# Swapping residues in an antibody against a Sphingomonas protein

The target is an AraC-type arabinose-binding/dimerisation domain-containing protein from Sphingomonas sp. Ant20.

Target sequence: MDLQFHHERMNDQFEKWHILGLPFDCAIHHFTGPDQGDPHDHPFNFTSHILAGGYTEEVFSPTGAAALVYRHPGTAHQVRATHIHRIIDLPLGDCWTLILAGPHERETRFWRFSDGIQSRAWHESDWTRHDIISDLAA

Starting antibody Fv, with heavy (HC) and light (LC) chains each numbered sequentially: VH: QVQLVESGGGLVKPGGSLRLSCVSSGFTVSRYTMSWVRQAPGGGLEWVANIYTDEGTIYYVDSVKGRFTSSRDNTKNSLFLQLNSLRAEDTGIYYCTRLATPPFNWGQGTLVTVSS VL: DVVLTQSPLSLPVILGQPASISCRSSQSLLLFDGNSYLNWFQQRPGQSPRRLIYKALMRASGVPERFSGSGSGTDFTLEISRVEAEDVGIYYCMQDLLPPYTFGQGTKVEIK

Computed backbone of the complex, before any changes:
């Protein structure tokens, strides 16, 4: 089976190369700058191999508590589909990662925590509130 | 604002040549795959060439391979399509476009007519 | 190459009524990210094509809510919930999963 590539540029700072024709699902990701938008999660569980560079990510709990994590070149880590994060810095310049994807299980969502807990699917314009305090205040 | 403006179309006899240009603004052209798409008089659309990022890799559809040559000048945010050995079936509106997800942008098109 | 087949090729419509256009792909357009890489374009008379739908389901910015896309893999549908006079034109499906990117034949929408 011949290998084929699907290139998708998401914005000025991020592009993907999906690799087709292998018995497993994988992609190359290339980052040249931090994420420009809200924190997000993922459509599948995956293993990320940091091939070059590295990145600092802001990782969010479901309630919005945040922590910083640095991912070193030459390392690998597991990412759950529900992992909410955004890349905030590339201390070593351009970052290249190899993504080994598990089965697709959900849509990527964007998250906001500044006015209760809100999310939207990546393709929606309206935000869904998850803030139980708003429900009680009614 | 992203803009794409094509030029260089015209009337030419079979076997002739034209050079199309696409001037872009509002984005860093070197970061995007750029494409030429043409539309035949009957409405059919055909993806003619993909000019991948600054590695110089260019895909051509088989019907134009060897006759058309595309290039980009990233310092001037410009794409070029050299049309050689033109045939009647090359007649159509030629569009320049930027490949991205999202948005997906088209230029306004430039008319190429190949007629005796 | 991926072949896209649209049905119908000519679609007379009644203002205010729903309309539907089908696109069938010779190969699955579904990627492991869960997206199907199928687009719908509208071309009004005398204008460049413009994108209505991308990734099978996503309405492009500025596109009215009456347009919606559905389907996955090989079978896709564009729906107009209530046709307006400005919806006259030719509609194309297009795949951007595998080069060469390819288009359907087009569906001409006209008011009855």

All structures and outcomes here are computed predictions, not laboratory measurements.

## Step 1

With threonine in place of LC Asp33, is the variant predicted to bind more strongly?

Result: Yes, more strongly. The aspartate hydrogen-bonds through its backbone to target His104 but sits near the like charge of target Glu8. Threonine gives up that bond and rests against target His18 and Phe44, while LC Leu57 gains contact with target His123. Less repulsion and more packing probably explain the gain. This variant becomes the template, the best design so far, on which new swaps are made.

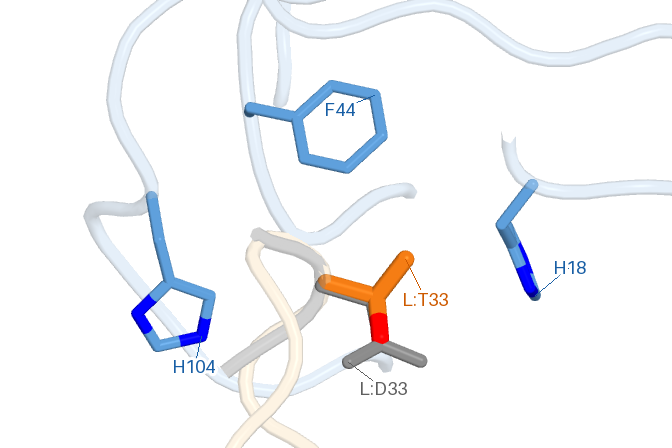
Threonine (orange) in place of LC Asp33 (gray), with target His18, Phe44 and His104 in blue. Only one of the repeated predictions is pictured each time, with dashes for its possible hydrogen bonds; the text counts only contacts that most of the models share.

## Step 2

Put histidine in place of HC Tyr52, leucine in place of HC Thr57, glycine in place of HC Pro102 and serine in place of LC Pro99. Is the predicted effect affinity-enhancing, affinity-reducing or neutral?

Result: Affinity-enhancing. HC His52 lies against target His7 and Trp17, where tyrosine has no lasting contact. HC position 57 stays unengaged, HC Gly102 loses proline's faint contacts, and LC Ser99 grazes target Gln4. HC Thr101 also gains packing against target Met10. The histidine is a plausible contributor, but its effect is not isolated. All four swaps enter the template.

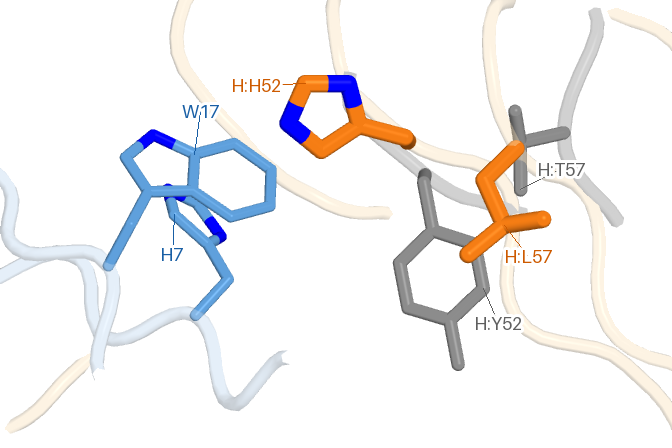
Histidine in place of HC Tyr52 and leucine in place of HC Thr57, with target His7 and Trp17.

## Step 3

Is predicted binding gained or reduced with phenylalanine in place of both HC Thr33 and LC Gly34, glycine in place of LC Phe32 and arginine in place of LC Lys55?

Result: Greatly reduced, so the template stays. In the template, HC Thr33 hydrogen-bonds to target His7, LC Lys55 forms a salt bridge with target Glu8, and LC Phe32 nestles among target His18, Asp25, Cys26, Phe44 and Ala101. Removing that ring may be costly, but the variant cannot be placed reliably on the target, so its contacts are unknown.

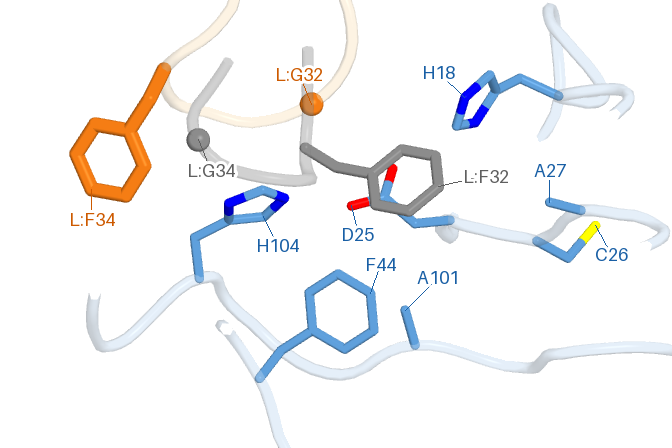
Glycine in place of LC Phe32 and phenylalanine in place of LC Gly34, with target residues including His18, Phe44 and His104.

## Step 4

With aspartate in place of LC Leu31, is predicted binding better, worse or tied?

Result: Far worse, and the template keeps leucine. Packing against target His18 gives way to a hydrogen bond with it, and LC Leu97 loses contact with target His6. The new bond probably cannot repay the lost packing and the cost of drawing a charge out of water.

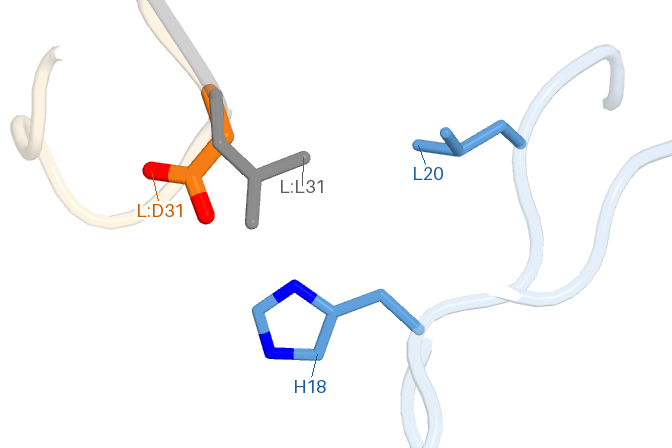
Aspartate in place of LC Leu31, with target His18 and Leu20.

## Step 5

Does serine in place of HC Thr101 make a stronger predicted binder?

Result: No, it is expected to bind about as well. Both residues hydrogen-bond to target Glu8, pair backbone to backbone with target Arg9 and touch target Met10. Serine keeps the hydroxyl, and threonine's extra methyl seems dispensable. The template retains threonine.

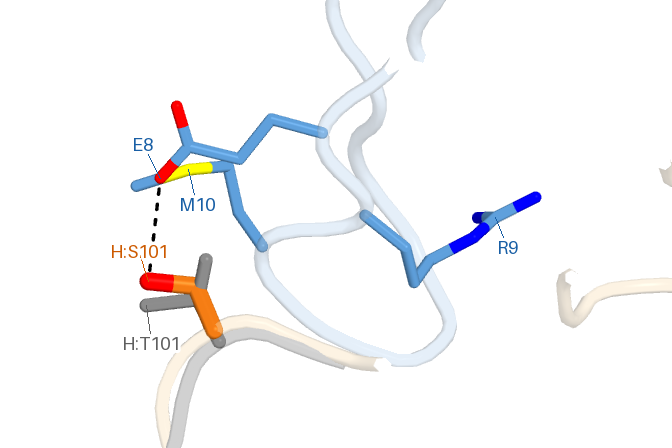
Serine in place of HC Thr101, with target Glu8, Arg9 and Met10.

## Step 6

On the LC, put lysine in place of Phe32, arginine in place of Asn35 and phenylalanine in place of both Leu57 and Met58. Does modelled affinity rise, fall or hold?

Result: It falls sharply, and the template stands. LC Lys32 trades the ring's broad packing for a hydrogen bond to the backbone of target Leu22, and LC Phe57 loses leucine's contacts with target Trp122 and His123. LC Asp96 also loses its bond to target His6. These losses apparently outweigh the additions, which include LC Arg35 hydrogen-bonding to target His104 and forming a salt bridge with target Glu107, a residue LC Phe58 now reaches too.

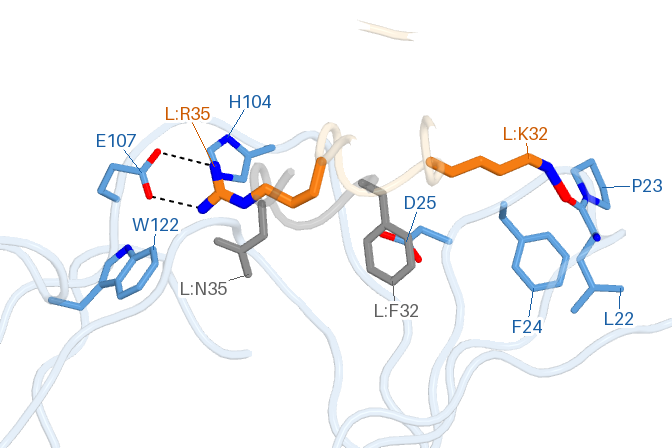
Lysine in place of LC Phe32 and arginine in place of LC Asn35, with target residues including Leu22, His104 and Glu107.

## Step 7

Take valine in place of HC Leu99, glycine in place of LC Phe32, alanine in place of LC Asp96 and serine in place of LC Leu97. Is computed binding gained or reduced?

Result: Much reduced, so none is kept. LC Gly32 only skims target Leu20 and Asp25, LC positions 96 and 97 loosen their hold on target His6, and HC Val99 loses a marginal contact with target Arg9. The antibody shifts, and HC Thr28 gains hydrogen bonds to target Asp12. Lost LC packing is a likely cause, though no single swap can be blamed.

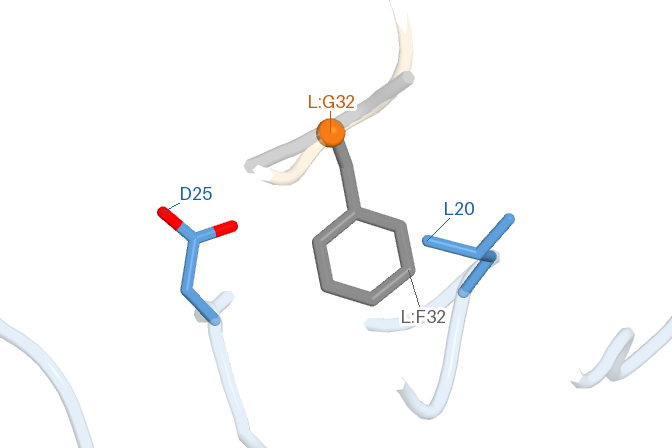
Glycine in place of LC Phe32, with target Leu20 and Asp25 and the old binder overlaid on the new pose.

## Step 8

Consider lysine in place of HC Tyr32, isoleucine in place of HC His52, arginine in place of LC Phe32 and valine in place of LC Met58. Is predicted binding better, worse or tied?

Result: Far worse, leaving the template unchanged. All four original residues touch the target, including HC Tyr32 at target Arg9 and Asp12, and LC Met58 at target Trp122 and His123. Disturbing several patches together may be too much, but no trustworthy arrangement emerges to show what the replacements do.

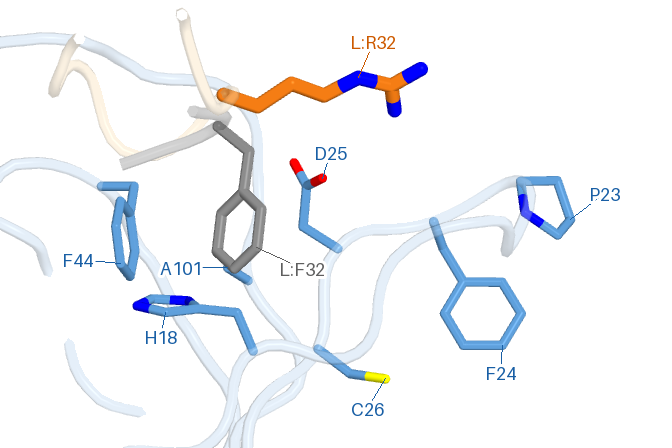
Arginine in place of LC Phe32, with target residues including His18, Asp25 and Phe44.

## Step 9

Is the variant with asparagine in place of LC Gly34 a stronger predicted binder?

Result: No, a far weaker one, and glycine stays. Asparagine packs against target His104, which glycine only brushes, so the contacts do not explain the drop. The loop may need a backbone shape that glycine adopts more easily.

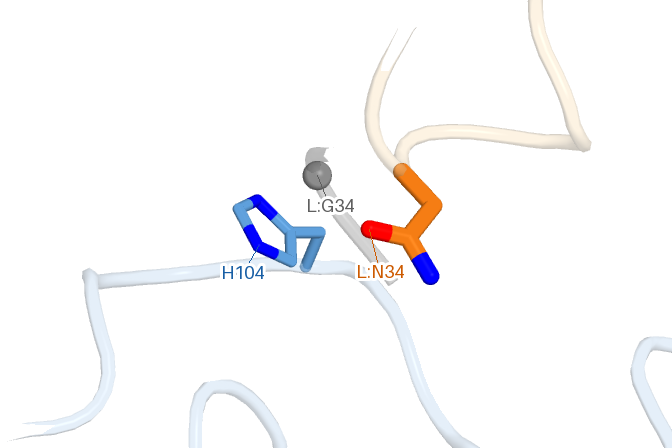
Asparagine in place of LC Gly34, with target His104.

## Step 10

Is isoleucine in place of HC Asp54 predicted to be affinity-enhancing, affinity-reducing or neutral?

Result: Neutral. Aspartate has no stable target contact, whereas isoleucine meets target Trp17. LC Leu97 and Leu98 also gain packing against target Leu20 and Met1, respectively. The added contacts bring no clear benefit, and the template keeps aspartate.

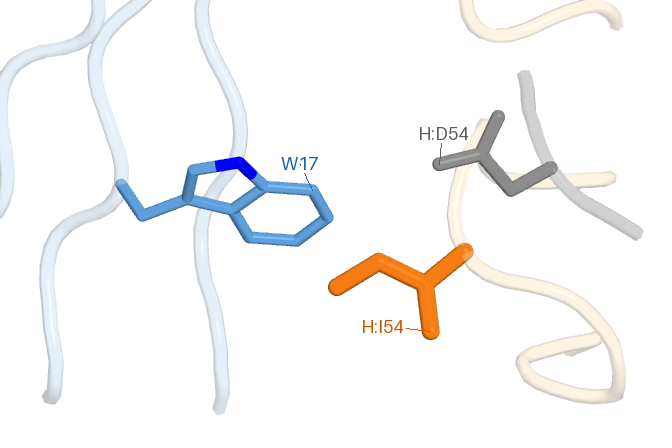
Isoleucine in place of HC Asp54, with target Trp17.

## Step 11

Is expected binding gained or reduced with tyrosine in place of HC His52, serine in place of HC Thr101, valine in place of LC Leu30 and aspartate in place of LC Thr33?

Result: Reduced, so the template holds. HC Tyr52 loses the packing against target His7 and Trp17, while LC Asp33 leaves target Phe44 and restores the negative charge near target Glu8. These two reversals are the likeliest causes, since HC Ser101 is neutral alone and neither residue at LC position 30 engages the target.

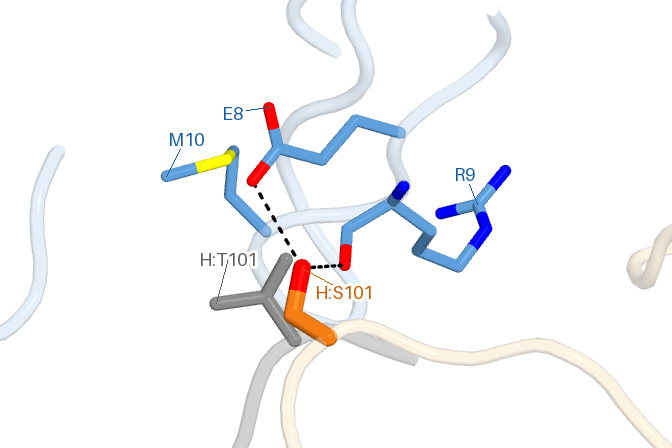
Serine in place of HC Thr101, with target Glu8, Arg9 and Met10.

## Step 12

Which tag fits predicted binding with aspartate in place of HC Leu99: better, worse or tie?

Result: Tie. Leucine only grazes target Arg9, and aspartate forms no salt bridge with it, so there seems little to lose or gain. HC Thr101 adds a hydrogen bond to that arginine's backbone without evident benefit. Leucine remains in the template.

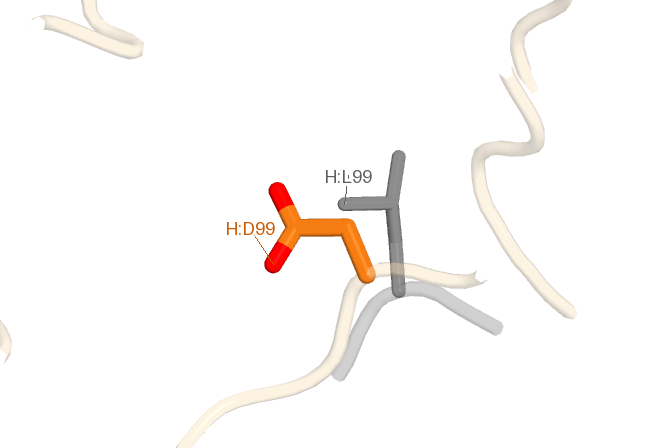
Aspartate in place of HC Leu99, with no target residue near enough to draw.

## Step 13

Put glutamate in place of HC Arg31, leucine in place of LC Tyr37, tyrosine in place of LC Lys55 and tryptophan in place of LC Met58. Is modelled binding stronger?

Result: No, weaker, and the swaps are dropped. Target Glu8 loses hydrogen bonds from LC Tyr37 and HC Thr101, and its salt bridge with LC Lys55 becomes a hydrogen bond to tyrosine. HC Glu31 brings a like charge near target Asp12, while LC Trp58 keeps methionine's partners. Poorer pairing with the two target acids plausibly explains the loss.

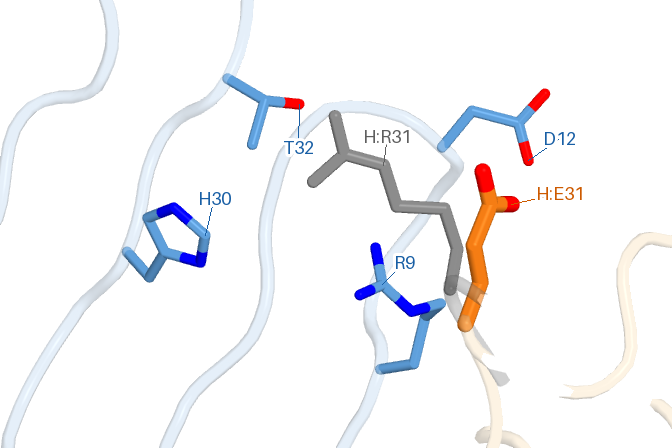
Glutamate in place of HC Arg31, with target Arg9, Asp12, His30 and Thr32.

## Step 14

Put phenylalanine in place of HC Tyr32, LC Leu31 and LC Tyr37, and tyrosine in place of LC Leu98. Is predicted affinity enhanced, reduced or unchanged?

Result: Greatly reduced, and the template is retained. The antibody sits differently: HC Phe32 disengages, both new LC phenylalanines meet target Phe5, and LC Tyr98 lies against target His7 and Trp17. Losing the tyrosine hydroxyls, the likely partners of target Asp12 and Glu8, may contribute, as may the added bulk.

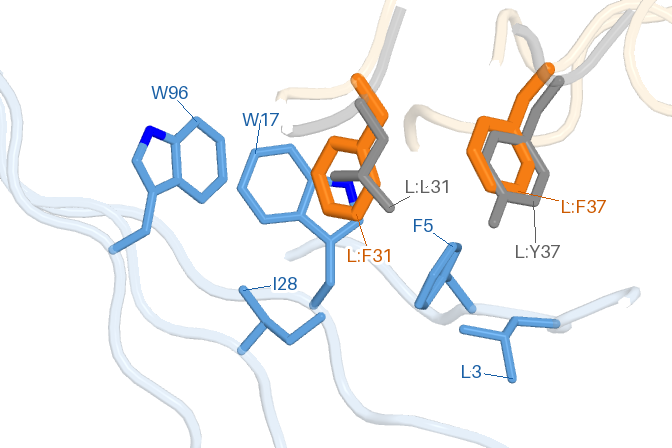
Phenylalanine in place of LC Leu31 and Tyr37, with target residues including Phe5, Trp17 and Trp96 and the old binder overlaid on the new pose.

## What the predictions favor

The best design overall is the template from step 2, carrying LC Thr33 and Ser99 with HC His52, Leu57 and Gly102. It is predicted to bind far better than the start, with a confidently modelled interface.

Final sequence: VH: QVQLVESGGGLVKPGGSLRLSCVSSGFTVSRYTMSWVRQAPGGGLEWVANIHTDEGLIYYVDSVKGRFTSSRDNTKNSLFLQLNSLRAEDTGIYYCTRLATGPFNWGQGTLVTVSS VL: DVVLTQSPLSLPVILGQPASISCRSSQSLLLFTGNSYLNWFQQRPGQSPRRLIYKALMRASGVPERFSGSGSGTDFTLEISRVEAEDVGIYYCMQDLLSPYTFGQGTKVEIK

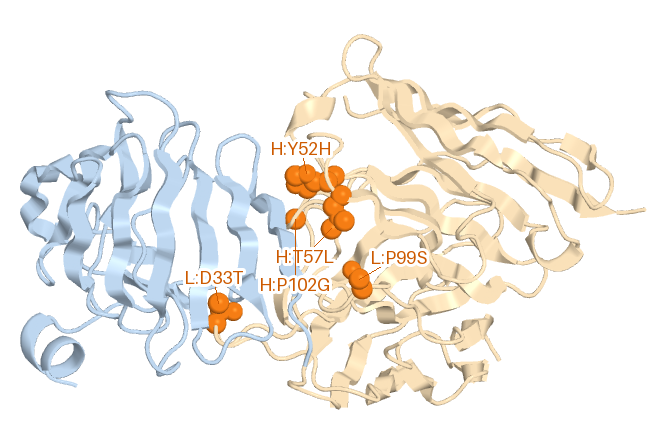
The final complex, with the target pale blue, the binder pale orange and side chains that differ from the start as orange spheres.

Around target His18 and Phe44, the predictions favor uncharged packing from LC Leu31, Phe32 and Thr33, followed by glycine at LC position 34. Every variant lacking the LC Phe32 ring fares far worse, though each carries other swaps too.

Along target His6 to Asp12, they favor mostly polar partners. LC Lys55, LC Tyr37 and a small hydroxyl side chain at HC position 101 surround target Glu8. HC Thr33 and His52 meet target His7, HC Arg31 and Tyr32 together cover target Arg9 and Asp12, and LC Asp96 and Leu97 hold target His6. Elsewhere, nonpolar LC Leu57 and Met58 lie against target Trp122 and His123.

The predictions argue against aspartate at LC positions 31 and 33, against enlarging LC Gly34 and, less directly, against stripping target Glu8 of its partners or trading close packing for an isolated hydrogen bond.